# Substitutions in a minibinder against a Clostridium DUF3870 protein

The target was a DUF3870 domain-containing protein from Clostridium.

Target sequence: MKYEKNTIYITGIAHSNSSDPITVQYNIFFLGVIINKDTSQIVDIACNAISPITVEFIKSIIIEHNIVDDIQKIICEIQERFFGTSQKALIVALKDVHNKYLVELKKHKK

Starting binder sequence: SNPLMEEYIRKTAAMMADILLQSKKKGAYEEGSRLAEAVKAASGEEQRRAFRELMAFVLENSDDENLKEWLREALAQ

All structures and binding outcomes described here were computed, and none was measured.

## E7->L

E7, in the binder's first helix, lay against I50 in a target loop. Replacing it with leucine was predicted to strengthen binding, and this variant became the running best. L7 met the same isoleucine, whose hydrocarbon side chain was probably better matched by leucine than by a charged carboxylate.

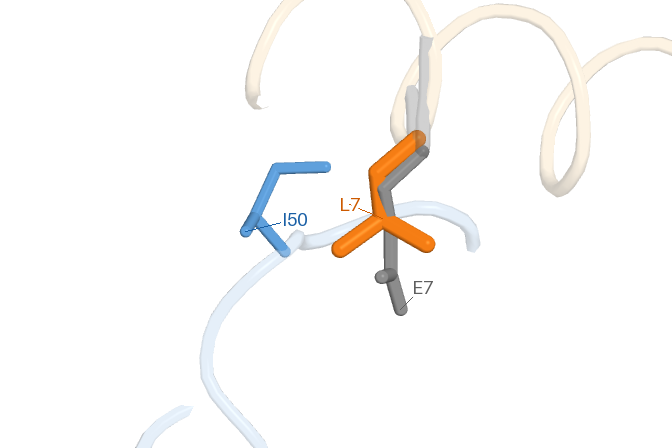
Binder E7->L beside target I50, with the old side chain gray, the new one orange and the target's residues blue. Only one of the repeated predictions is pictured each time, with dashes for its possible hydrogen bonds; some don't hold up in repeat predictions, and the text doesn't count them.

## Q22->D

Binder Q22, also in helix 1, only grazed target Y9 and I10. With aspartate there, predicted affinity fell, so glutamine stayed. D22 had no consistent target partner, and binder F51 lost contact with target Y26. Aspartate is short and a poor helix former, so it may have unsettled the helix while offering the target nothing.

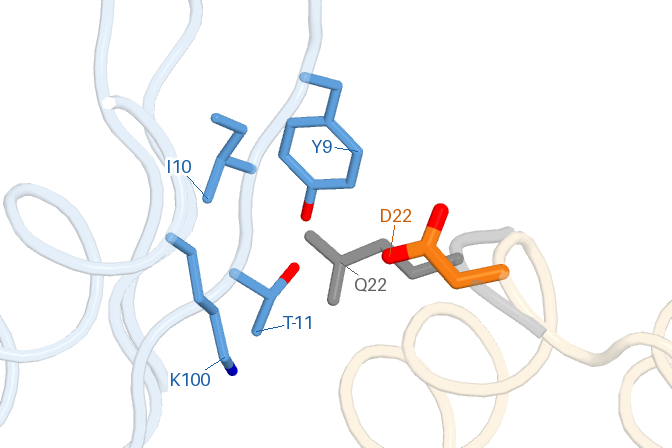
Binder Q22->D with target Y9, I10, T11 and K100.

## I19->A and F51->M

Binder I19 in helix 1 rested on the target strand residues T11 and F30, while binder F51 in helix 3 met target Y26. The modelled interface improved, and both substitutions joined L7 in the running best.

A19 only skimmed its former partners, and M51 still met Y26. Binder L4, M5 and Y8 gained contact with target I22, although binder M15 left target N48 and binder N66 lost its backbone hydrogen bond to target H15. Less bulk at 19 or more flexibility at 51 may have let the binder settle differently, but neither substitution was tested alone.

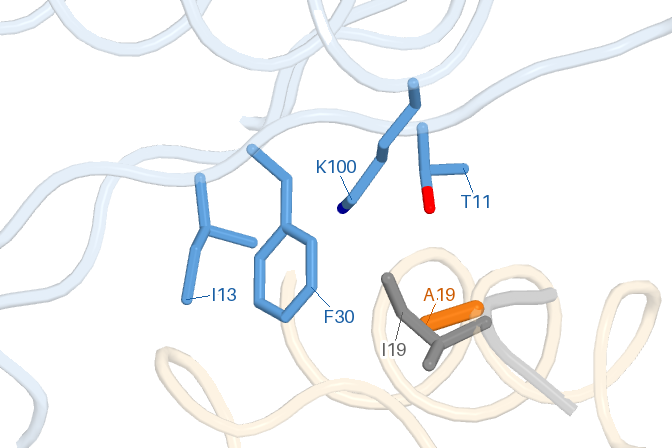
Binder I19->A with target T11, I13, F30 and K100.

## Y8->R and W70->F

Binder Y8 in helix 1 contacted target I22, T23, Y26 and I50 and hydrogen-bonded to the backbone of Y26 and I28. Binder W70 in helix 4 lay across target H15, Y26, N27 and I28. The pair of substitutions was computed to be unfavorable and was dropped.

R8 bonded to the backbone of target I28 and N48 but no longer reached I22 or T23. F70 gained target V24 and gave up Y26, as did binder I9 and M51 for the latter. Reduced packing around this target loop could explain the result, though the two substitutions could not be separated.

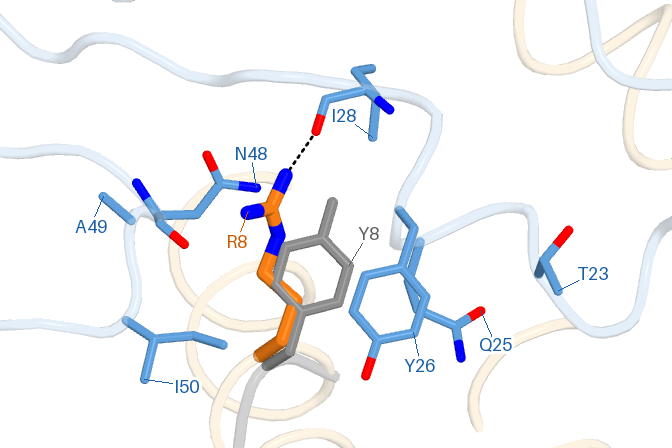
Binder Y8->R with target T23, Q25, Y26, I28, N48, A49 and I50.

## M15->F and W70->F

Binder M15 in helix 1 sat against the target strand residues F30, L31, A46 and C47, and binder W70 covered target H15, Y26, N27 and I28. Predicted affinity fell sharply with phenylalanine at both positions, leaving the running best as it was.

F70 kept the tryptophan's partners, while F15 traded target L31 for N48. A rigid ring may have fitted poorly where methionine could bend, but the smaller ring at 70 could also have contributed.

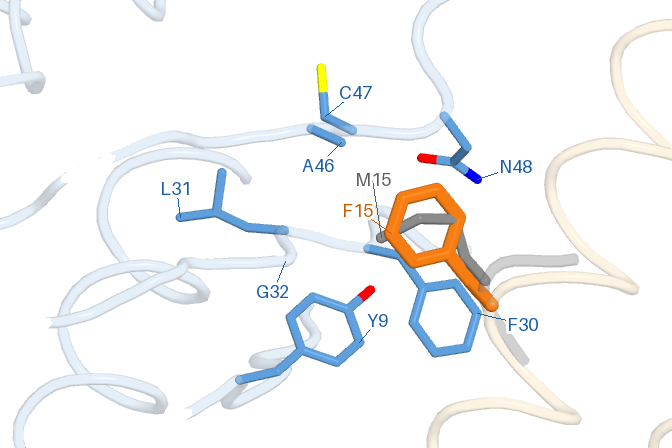
Binder M15->F with target Y9, F30, L31, G32, A46, C47 and N48.

## K11->W and L21->I

In helix 1, binder K11 lay along target N48 and hydrogen-bonded to the backbone of A49, while binder L21 touched target Y9. This variant was predicted to weaken binding greatly and was set aside.

W11 still met N48 but lost the hydrogen bond, and I21 kept contact with Y9. Binder K24 also came near the like-charged target K107. Losing the lysine's bond was a plausible cause, although that repulsion or isoleucine's lower helix propensity may have added to the cost.

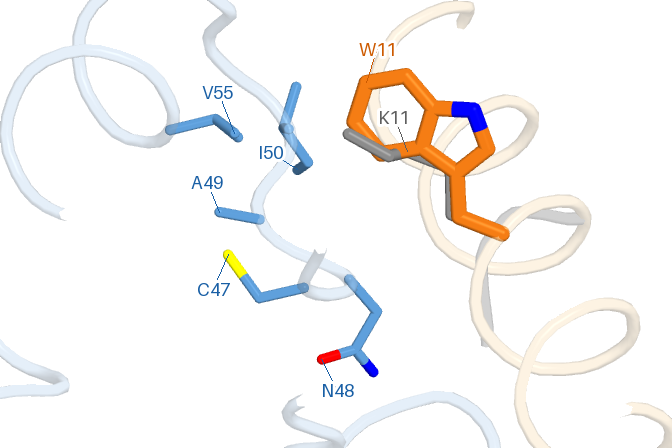
Binder K11->W with target C47, N48, A49, I50 and V55.

## L4->M and M16->F

Binder L4, near the start of helix 1, touched target I22, and binder M16 touched target F30. The modelled interface deteriorated, so neither substitution was kept. M4 met target I50 in place of I22, while F16 stayed on F30 without finding another partner. The departure from I22 may have mattered, but this variant could not separate it from the added bulk at 16.

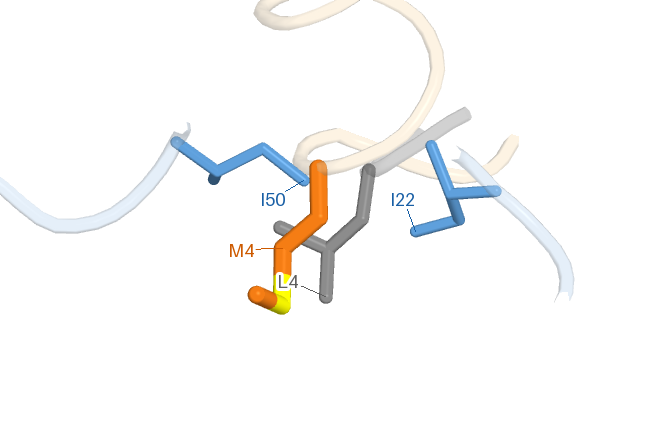
Binder L4->M with target I22 and I50.

## E73->R

Binder E73 in helix 4 made only glancing contact with target H15. Reversing its charge was computed to be unfavorable, and glutamate remained. R73 was just as marginal against H15, so the contacts did not explain the outcome.

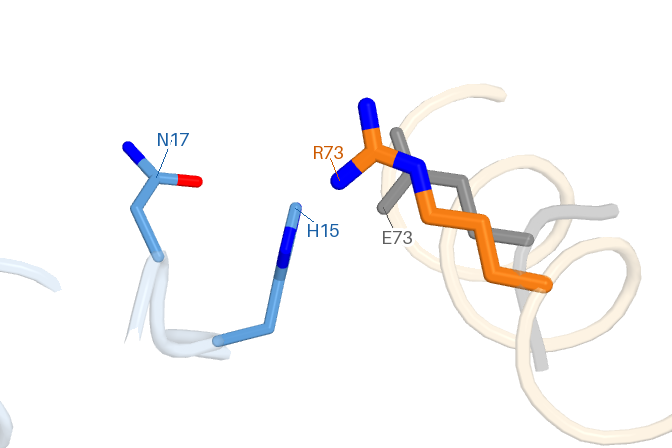
Binder E73->R with target H15 and N17.

## L7->M

In the running best, binder L7 now only brushed target I50. Predicted affinity dropped with methionine, and leucine was retained. M7 made fuller contact with I50, and binder L4 moved there too, but binder L4, M5 and Y8 all lost target I22. The local gain apparently came at the expense of packing nearby.

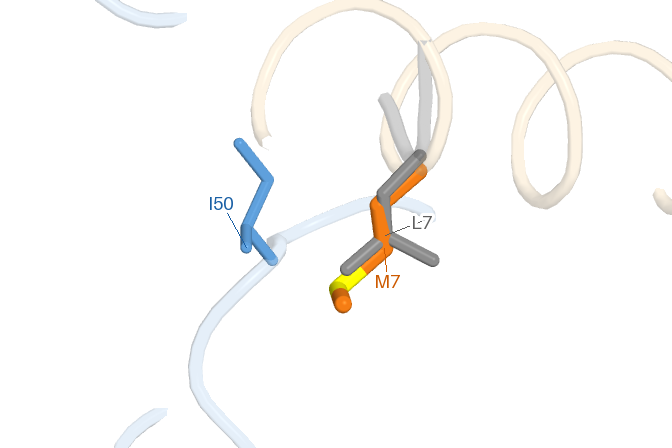
Binder L7->M beside target I50.

## Y8->N and K11->Y

Binder Y8 contacted target I22, T23, Y26 and I50 and bonded to the backbone of Y26 and I28. Binder K11 lay along target N48 and bonded to the backbone of A49. The modelled interface deteriorated severely, and the variant was discarded.

N8 reached only I50. Y11 lay against N48, A49 and I50, but the backbone hydrogen bonds from both positions were gone. Binder L4 and M5 also lost target I22, and binder M55 lost target Y26. Extra surface contact at 11 probably could not make up for these combined losses.

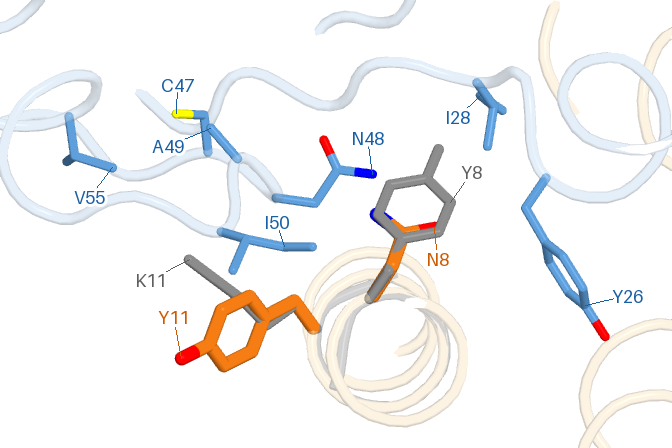
Binder Y8->N and K11->Y with target Y26, I28, C47, N48, A49, I50 and V55.

## L7->A

Binder L7 lay at the edge of the interface, lightly touching target I50. Trimming it to alanine was predicted to weaken binding, so L7 stayed. A7 remained in faint contact with I50, binder K11 gained contacts with target C47 and I50, and binder W70 lost target N27. These shifts gave no clear explanation, though leucine may have supplied hydrophobic cover that a methyl group could not.

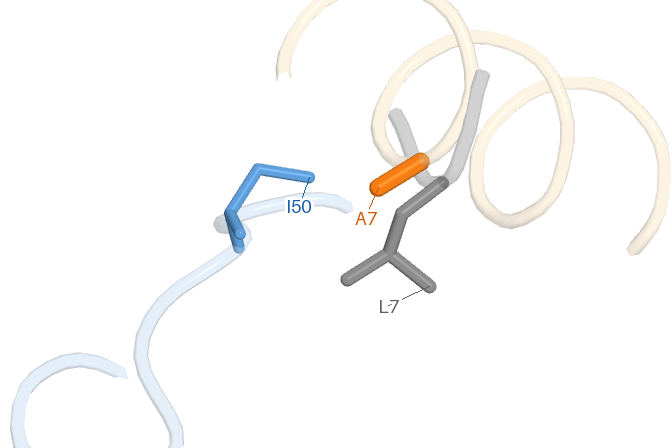
Binder L7->A beside target I50.

## L4->F

Binder L4 rested against I22 in a target loop. With phenylalanine in its place, predicted affinity fell and the running best stood. F4 met target I50 instead, binder M5 lost I22, and binder Y8 lost both I22 and T23. Methionine at 4 had made the same switch of partner, suggesting that leucine's shape better supported packing against I22.

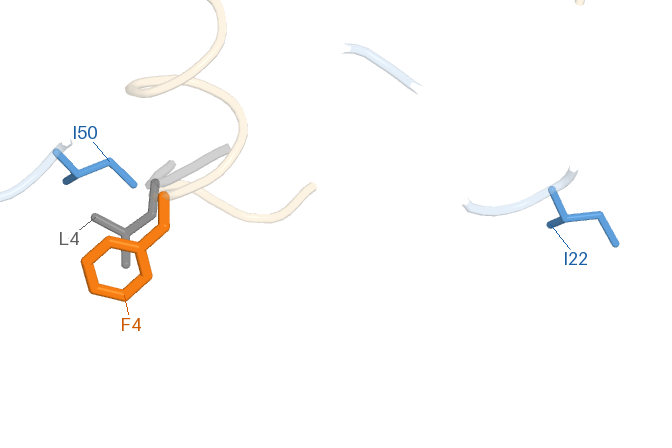
Binder L4->F with target I22 and I50.

## T12->L

Binder T12 in helix 1 touched target F30 and hydrogen-bonded to target N48. Leucine here was computed to be unfavorable and was not carried forward. L12 reached target Y26 and I28 as well as F30, but had no hydroxyl to offer N48. That polar pairing was probably worth more than the added hydrophobic contact.

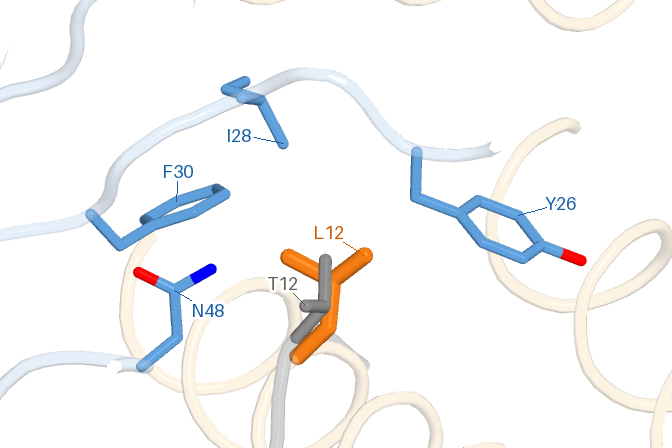
Binder T12->L with target Y26, I28, F30 and N48.

## A19->E and E73->D

Binder A19 lightly touched target T11 and F30, and binder E73 grazed target H15. Together the substitutions were predicted to weaken binding, and both were dropped. E19 only brushed T11, and D73 had no lasting target contact. A charge near hydrophobic F30 may have been costly, as may aspartate in a helix, but such faint contacts could not settle the cause.

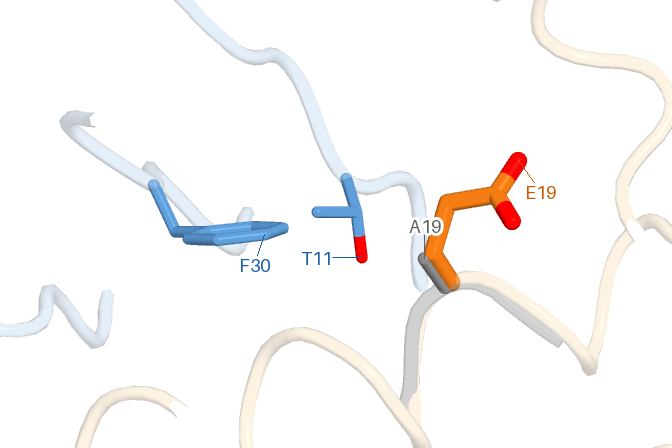
Binder A19->E with target T11 and F30.

## M15->A

Binder M15 contacted target F30, L31, A46 and C47. Alanine left predicted affinity about the same, and the running best kept methionine.

A15 reached only F30, and the hydrogen bonds from binder K11 to target A49 and from binder D18 to target Y9 disappeared. Meanwhile, binder K11, A19 and Q22 settled against target I50, T11 and I10, respectively. These gains may have offset the losses. The result also showed that the K11 bond to A49 could be lost without a net predicted penalty.

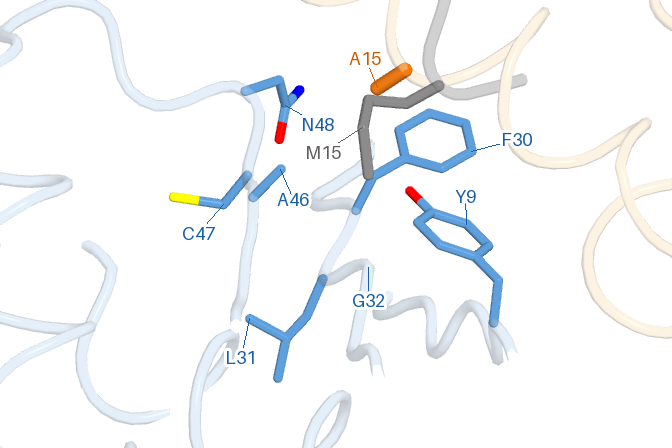
Binder M15->A with target Y9, F30, L31, G32, A46, C47 and N48.

## M15->L

Leucine was also tried in place of binder M15, against target F30, L31, A46 and C47. The substitution was computed to be roughly neutral and was not adopted. L15 exchanged L31 for N48, a target residue that binder Y8 now touched too. F15 had made the same exchange, so losing L31 was unlikely to explain that variant's large predicted decline. The ring's bulk or the accompanying W70->F was a likelier cause.

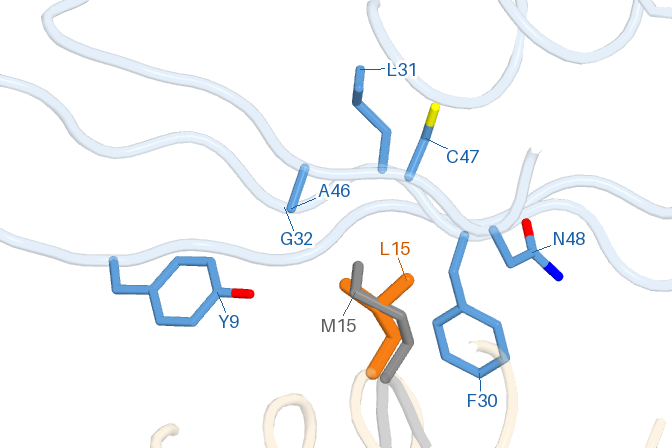
Binder M15->L with target Y9, F30, L31, G32, A46, C47 and N48.

## The final design and what the target favored

The best design overall carried E7->L, I19->A and F51->M. It was predicted to bind far more strongly than the starting design, and its interface was modelled with confidence.

Final binder sequence: SNPLMELYIRKTAAMMADALLQSKKKGAYEEGSRLAEAVKAASGEEQRRAMRELMAFVLENSDDENLKEWLREALAQ

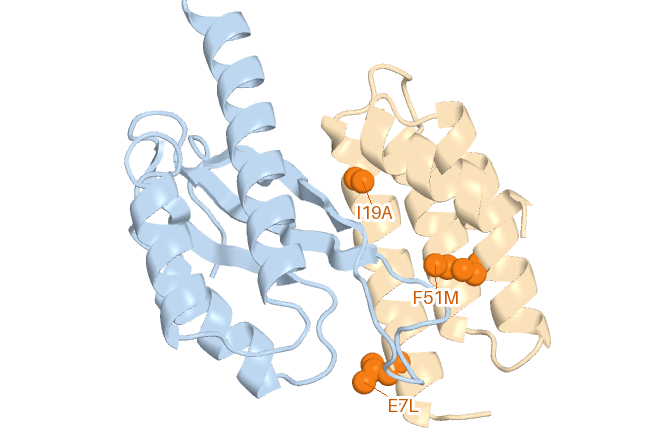
The final complex, with the target pale blue, the binder pale orange and the side chains that differ from the start as orange spheres.

The predictions favored a binder whose first helix covered the target's loops and strands with well-fitted side chains. Binder L4, M5 and Y8 gathered at target I22, and binder Y8, I9, M51 and M55 at target Y26. Leucine was preferred at binder position 4, and at position 7 beside target I50 it outperformed glutamate, methionine and alanine.

Polar groups appeared useful where they had partners: binder Y8 with the backbone of target Y26 and I28, binder T12 with target N48, and binder K11 with the backbone of target A49. The evidence was most direct for threonine at 12, since positions 8 and 11 were changed only alongside other residues. The same caution applied to W70, whose large ring spanned target H15 to I28, and to the pairing of small A19 with flexible M51. Position 15, facing target F30, accepted methionine, leucine or alanine.

The predictions argued against aspartate at binder position 22, against replacing E73, and against every variant that introduced an aromatic ring at 4, 11, 15 or 16. They also disfavored extra contact bought by giving up the packing at target I22 or the hydrogen bond to target N48.